# Reshaping a minibinder against a LytTR domain

The surface this binder covers combines exposed hydrophobic side chains, scattered charges and a strand edge open to backbone pairing. It belongs to a LytTR family DNA-binding domain-containing protein from Lacihabitans.

Target sequence: MKQPKILLETQPEMIRHLRADSNYTILFLTDGKRLISGYSLNVFQKLFDDQEFLRINRSNIVHKTFIAEIKLSKSVDSIRLLNNTEIQIPRRRRVEVLEAFSNY

Starting binder, 94 residues: GLSEKEIKTIKRIEAVIKNDSYSDKEKIILIAVYVIKSPNVLKKSPKLFKKVRKFMKKVFGDKFKEDSPEAIVKKLKSIAEEHKKNPKITFDNQ

Backbone model:
Amino acid sequence: MKQPKILLETQPEMIRHLRADSNYTILFLTDGKRLISGYSLNVFQKLFDDQEFLRINRSNIVHKTFIAEIKLSKSVDSIRLLNNTEIQIPRRRRVEVLEAFSNY
Amino acid sequence: GLSEKEIKTIKRIEAVIKNDSYSDKEKIILIAVYVIKSPNVLKKSPKLFKKVRKFMKKVFGDKFKEDSPEAIVKKLKSIAEEHKKNPKITFDNQ
Repeated sequence: MKQPKILLETQPEMIRHLRADSNYTILFLTDGKRLISGYSLNVFQKLFDDQEFLRINRSNIVHKTFIAEIKLSKSVDSIRLLNNTEIQIPRRRRVEVLEAFSNY
Repeated sequence: GLSEKEIKTIKRIEAVIKNDSYSDKEKIILIAVYVIKSPNVLKKSPKLFKKVRKFMKKVFGDKFKEDSPEAIVKKLKSIAEEHKKNPKITFDNQ
């Protein structure tokens, strides 16, 4: 079975953030629930619409609507989510992350 | 009646409006996220509808003319879509 069963039960627009945690992927839903999947972030990334979801780093995919702010500086680039979670953007991915938005 | 999920959504939206750690624009986006998931909460809760409408009027001023639950849901969906395309970008060189 190549498609995660969790996506048959959960519509992607209900997912705000996915995080790799050890051998699992944690899906954070808009209602505060957490779902756990045995599939990797790479599997979810291939299934998700890249106009809706963005891979930030090895451990995090976010739904673009939940990004409160993209912070760029000389030392650290990060994304702050609407729940104030901070996710670092690796320097090598700065341009690719910015290119995911409509006016880049 | 209101389902358990809808009651939780109402409480979350009310909590967002009161939470001063969010900017008014961030509050609008969070409300939009919750309303898109449970669009009937504004129709089913006149109290919530009035609070959300009052808050949106505060934020948008006289340009805000939406006066029904359906119109507010549509406005919130539009705001969320625009935010998705163009999030706030801050550059700190200091």

All structures and effects on binding here are computed, not measured. Each step makes a few swaps in the running best.

## The target's Asp31 loop and strand edge

Relative to the starting design, Lys37Phe/Pro87Ser/Lys88Glu is predicted to bind far worse. Phenylalanine cannot keep Lys37's salt bridge to target Asp31, serine lacks the ring that rested on target Ile70 and Phe101, and Glu88 would bring like charge beside target Glu69. No reliable pose emerges, so these explanations are inferences.

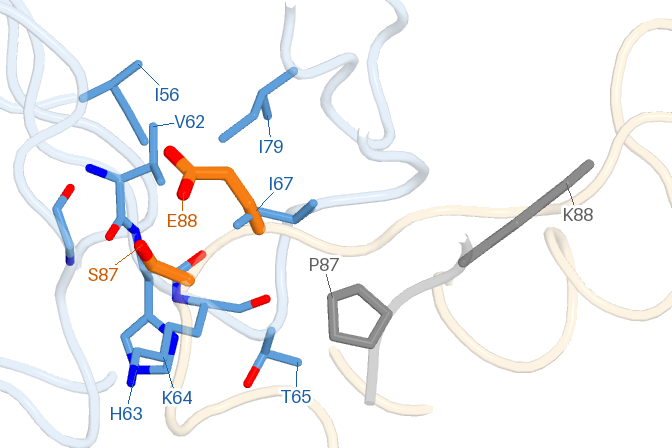
Pro87Ser/Lys88Glu placed on the earlier pose near target Lys64, Thr65 and Ile67, with old side chains gray, new ones orange and target residues blue. Each close-up shows one of several predicted models, with close polar atoms joined by dashes; some don't hold up in repeat predictions, and the text doesn't count them.

The Lys37Pro/His83Leu/Phe91Met variant shows greatly reduced predicted binding and cannot be placed with confidence. Proline removes the same salt bridge and may distort the binder's second helix. Leucine cannot make His83's side-chain hydrogen bond to the backbone of target Ile67, and methionine replaces the ring against target Leu72.

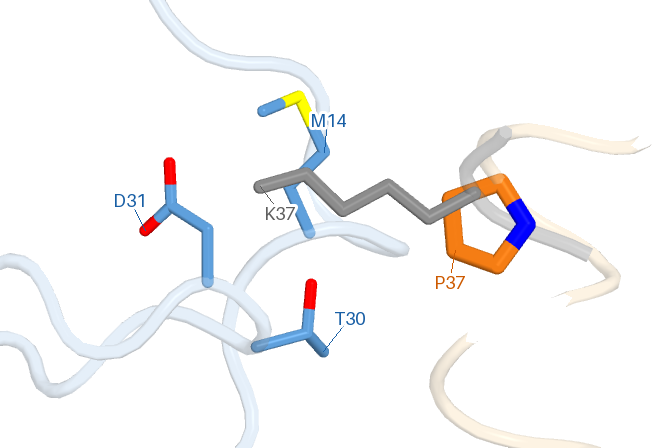
Lys37Pro placed on the earlier pose beside target Met14, Thr30 and Asp31.

In silico, Ile89Tyr/Thr90Asn should lower affinity sharply. Ile89 lies against target Ile70 and Leu72, while Thr90 pairs with their backbones and hydrogen-bonds to target Glu69. The variant's pose is uncertain, but losing two beta-branched, strand-favoring residues plausibly weakens this pairing.

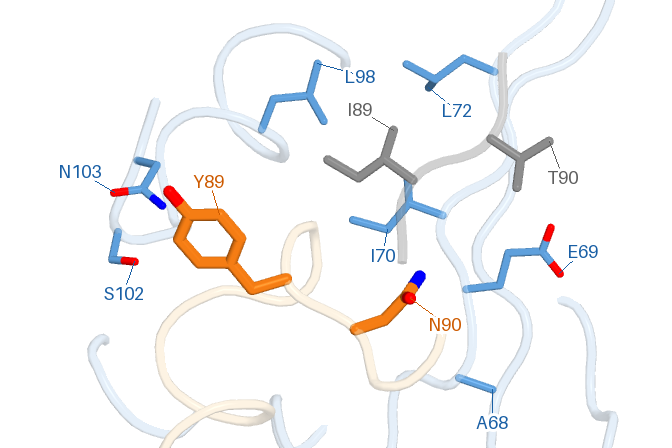
Ile89Tyr/Thr90Asn placed on the earlier pose along target Glu69, Ile70 and Leu72.

With Arg12Lys/Pro87Leu, predicted affinity falls steeply, again without a dependable pose. The shorter lysine may miss Arg12's hydrogen bond to the backbone of target Asp31, and leucine may loosen the loop that proline held against target Ile70 and Phe101.

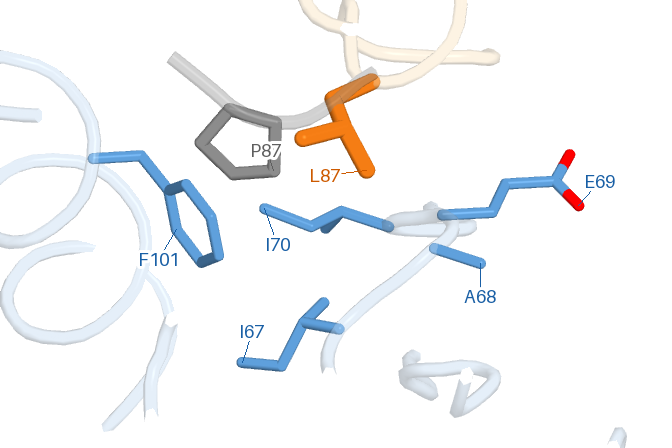
Pro87Leu near target Ile70 and Phe101.

Relative to the running best, Arg12Met/Tyr22Leu is predicted to bind better. Met12 still lies against target Asp31, Leu22 only grazes target Leu82, and the old hydrogen bonds to both backbones disappear, as does binder Lys37's salt bridge. These losses do not explain the gain. Both swaps carry forward.

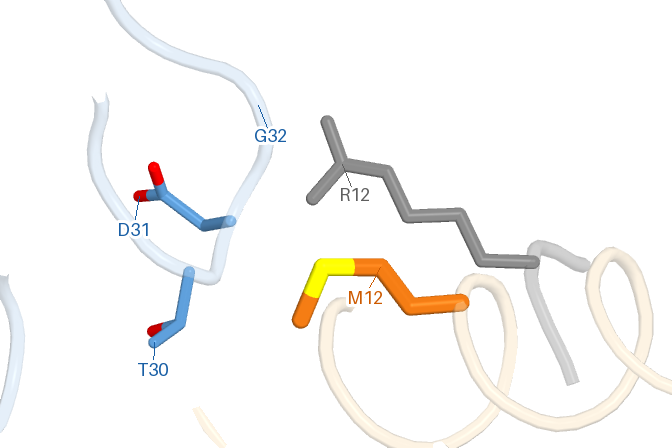
Arg12Met beside target Thr30, Asp31 and Gly32.

## The surface around target Thr65

The Lys84Leu/Lys85Arg variant shows much weaker modelled binding and is set aside. Position 84 trades a salt bridge to target Glu52 and contacts with target Lys64 and Thr65 for target Tyr104. Position 85 loses its backbone hydrogen bond to target Ser102. The whole binder shifts, pulling its His83 away from target Thr65.

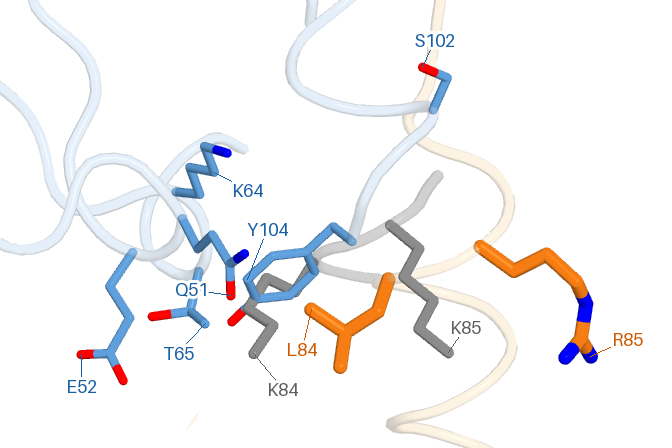
Lys84Leu/Lys85Arg among target Glu52, Lys64, Ser102 and Tyr104.

In silico, Ile29Met/Leu30Ala/Phe91Lys should raise affinity substantially. Met29 keeps target Leu82 and also reaches Thr65 and Phe66. Ala30 keeps target Phe66 while exchanging Leu82 for Thr30, and Lys91 remains on target Leu72. The pose shifts, bringing binder Lys8 and Met12 onto target Met14 and binder Lys5 into a salt bridge with target Glu13. A smaller residue at 30 may let the helices settle differently, although no swap is tested alone. All three are kept.

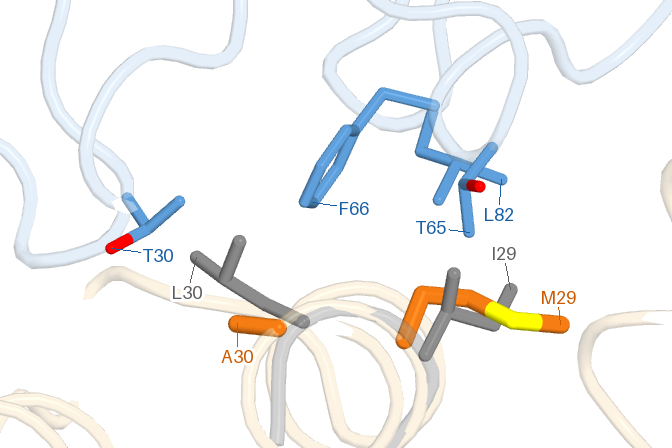
Ile29Met/Leu30Ala near target Thr30, Thr65, Phe66 and Leu82, with the old binder overlaid on the new pose.

## The helices facing target Arg16, Thr30 and Asp31

With Ala15Val/Leu22Ala, computed affinity falls. Valine makes fuller contact with target Asp31, but Ala22 cannot reach that residue as Leu22 does in the running best. Binder Val16 and Asn19 also lose hold of it, suggesting a net loss around this target loop.

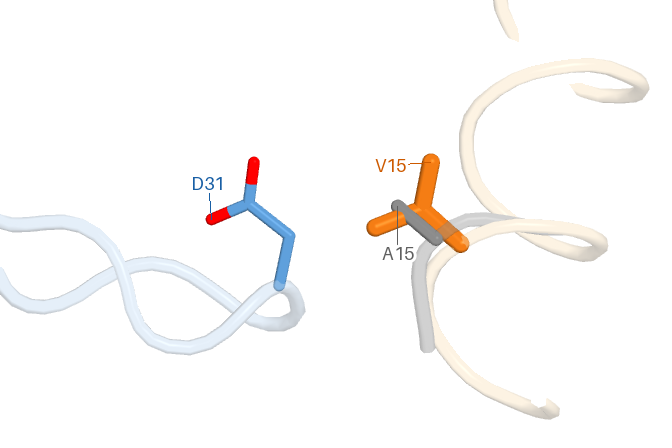
Ala15Val beside target Asp31.

Relative to the running best, Tyr34Arg/Gln94Phe is expected to bind far worse. Arginine keeps tyrosine's contact with target Met14 and hydrogen bond to target Thr30, but leaves target Glu13. Phe94 settles on target Ser73 and Lys74. Meanwhile, binder Lys5, Lys8 and Val16 lose contacts, so the cost may lie along the first helix.

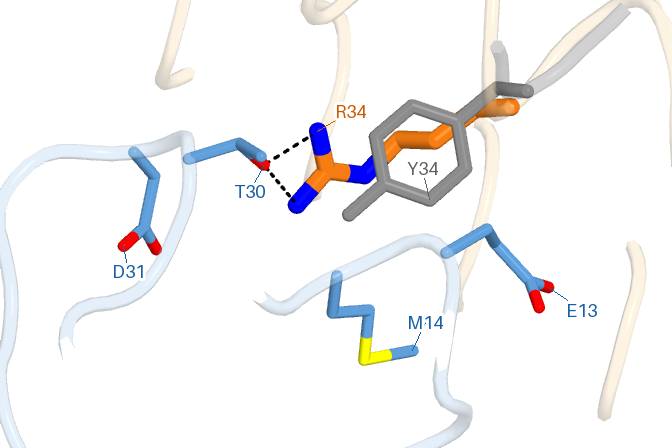
Tyr34Arg among target Glu13, Met14 and Thr30.

The Leu22Glu/Lys88Trp variant shows greatly reduced predicted binding. Trp88 preserves the contact with target Glu69 and the backbone pairing with target Ile70. Glu22 leaves target Asp31 for a salt bridge with target Arg16, while binder Val16, Val33 and Lys84 lose packing. A new salt bridge need not repay what is lost elsewhere.

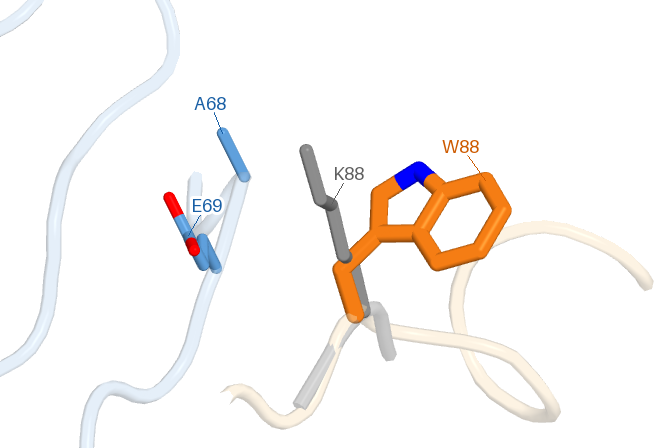
Lys88Trp beside target Ala68 and Glu69.

In silico, Leu22Asp/Met29Gln should lower affinity sharply. Gln29 touches the same residues as methionine but puts a polar amide on a largely hydrophobic patch. Asp22 pairs with target Arg16, and binder Val16 and Val33 again lose target Asp31 and Phe66, respectively. The repetition suggests that an acid at 22 disturbs the fit.

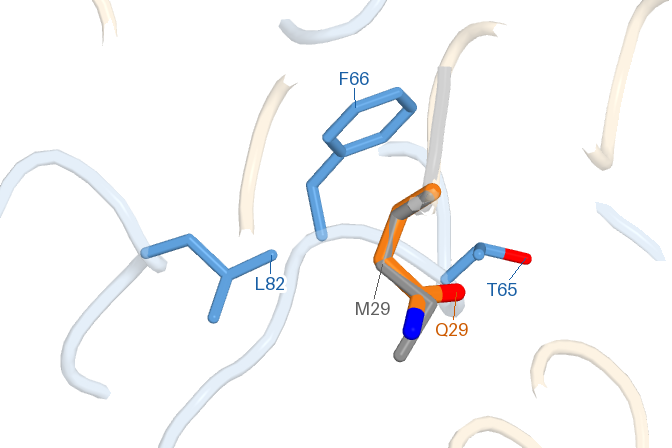
Met29Gln against target Thr65, Phe66 and Leu82.

With Ala15Lys/Ala30Glu, modelled affinity drops steeply. Lys15 finds no lasting partner where alanine brushed target Asp31. Glu30 abandons target Thr30 and Phe66 for a salt bridge to target Arg16, and the binder's first helix loses contacts. Glutamate is probably too large and polar for this spot. The running best stays unchanged.

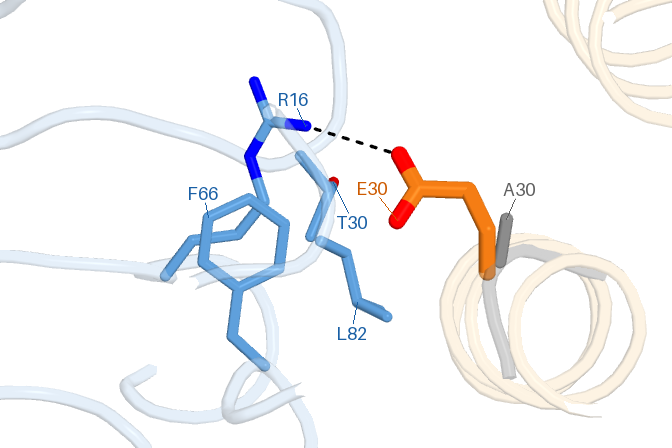
Ala30Glu near target Arg16, Thr30 and Phe66, with the old binder overlaid on the new pose.

## Target Glu13, Tyr104 and Leu82

Relative to the running best, Ser38Tyr/Lys84Leu is predicted to bind better. Where serine had no stable partner, Tyr38 rests on target Glu13 and hydrogen-bonds to it, although binder Lys5 loses its salt bridge there. Leu84 keeps target Lys64 and Thr65 and adds Phe101 and Tyr104, aromatic partners that suit leucine. Lys84Leu also appeared in an earlier losing variant, so its value seems to depend on the pose or accompanying swaps. Both swaps carry forward.

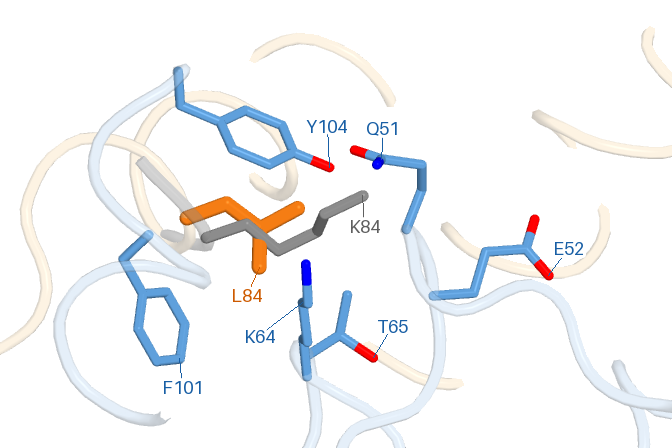
Lys84Leu among target Lys64, Thr65, Phe101 and Tyr104.

The Met29Trp/Tyr38His variant shows much weaker computed binding. Trp29 touches only target Leu82, as methionine now does, so its bulk adds no partner. His38 retains the hydrogen bond to target Glu13 but not the packing, and binder His83 loses a hydrogen bond to the backbone of target Thr65. Either swap could be responsible.

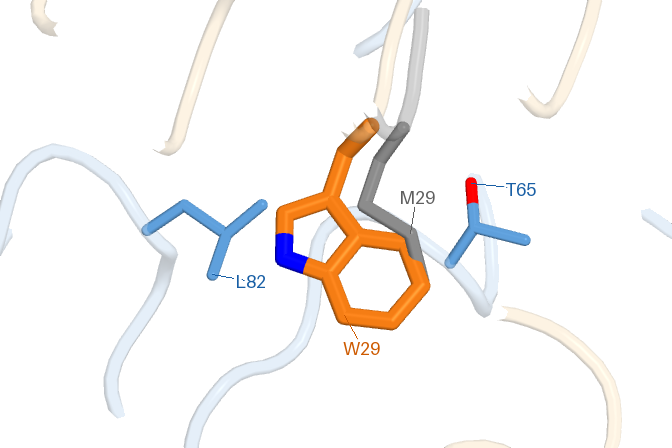
Met29Trp near target Thr65 and Leu82.

## The rim of the target's Asp31 loop

In silico, Ala15Ser/Lys85Arg should leave affinity about the same. Serine stays against target Asp31 and adds a hydrogen bond, which may merely replace one to water. Arginine lies on target Tyr104 as lysine did. Neither swap is kept.

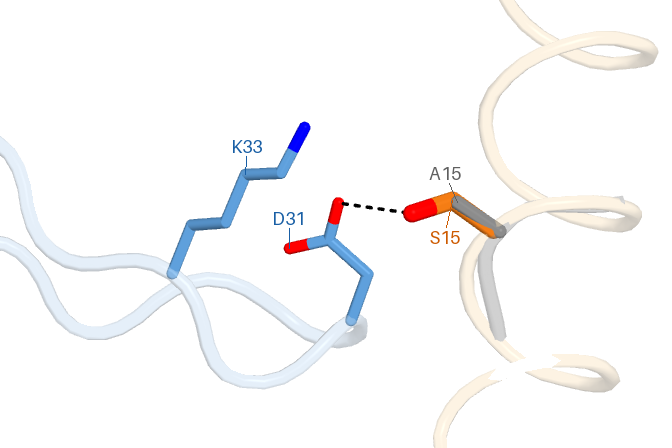
Ala15Ser beside target Asp31 and Lys33.

With Leu22Ile/Tyr34Ser, predicted affinity stays roughly where it was. Isoleucine preserves the contact with target Asp31. Serine gives up tyrosine's packing on target Glu13, Met14 and Thr30, along with its hydrogen bond. New hydrogen bonds from binder Lys8 and Thr9 to target Leu8 and Gln11 may compensate. These swaps are not adopted.

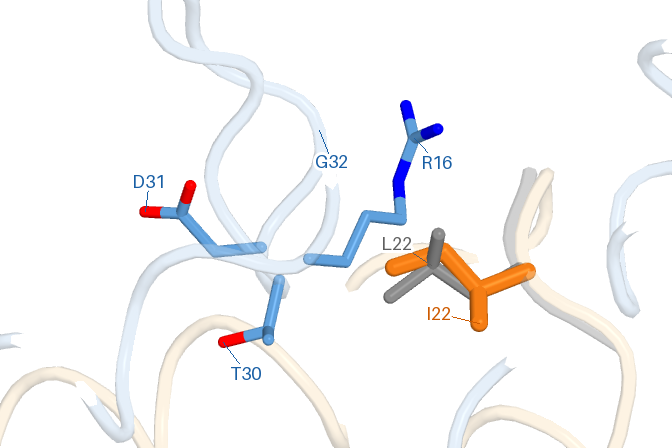
Leu22Ile near target Arg16, Thr30 and Asp31.

## The interface as a whole

The best design carries Arg12Met/Tyr22Leu/Ile29Met/Leu30Ala/Ser38Tyr/Lys84Leu/Phe91Lys and is predicted to bind far better than the start, with a confidently modelled interface.

Final sequence: GLSEKEIKTIKMIEAVIKNDSLSDKEKIMAIAVYVIKYPNVLKKSPKLFKKVRKFMKKVFGDKFKEDSPEAIVKKLKSIAEEHLKNPKITKDNQ

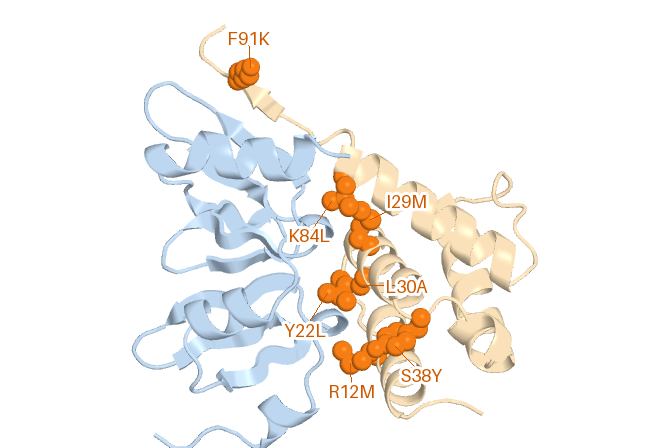
The final complex, with the target pale blue, the binder pale orange and side chains that differ from the start as orange spheres.

The predictions favor a binder whose residues 88 to 92 pair with the backbone of target Ile70 and Leu72, with beta-branched residues at 89 and 90 and Pro87 leading in. Position 91 need not be aromatic. Nearby, His83 hydrogen-bonds to the target backbone, and in this pose leucine suits position 84 beside target Phe101 and Tyr104.

Across the helices, they favor methionine at 12 against target Met14 and Asp31, alanine or serine at 15, and leucine or isoleucine at 22. Flexible methionine suits 29 on target Leu82, small alanine suits 30 on target Thr30, and tyrosine suits 38 on target Glu13.

Because the swaps come in groups, the cautions are inferences too: avoid acids at binder positions 22 and 30 despite the available target Arg16, a polar or very bulky residue at 29, proline within the second helix, and changes that loosen the paired strand or the loop before it.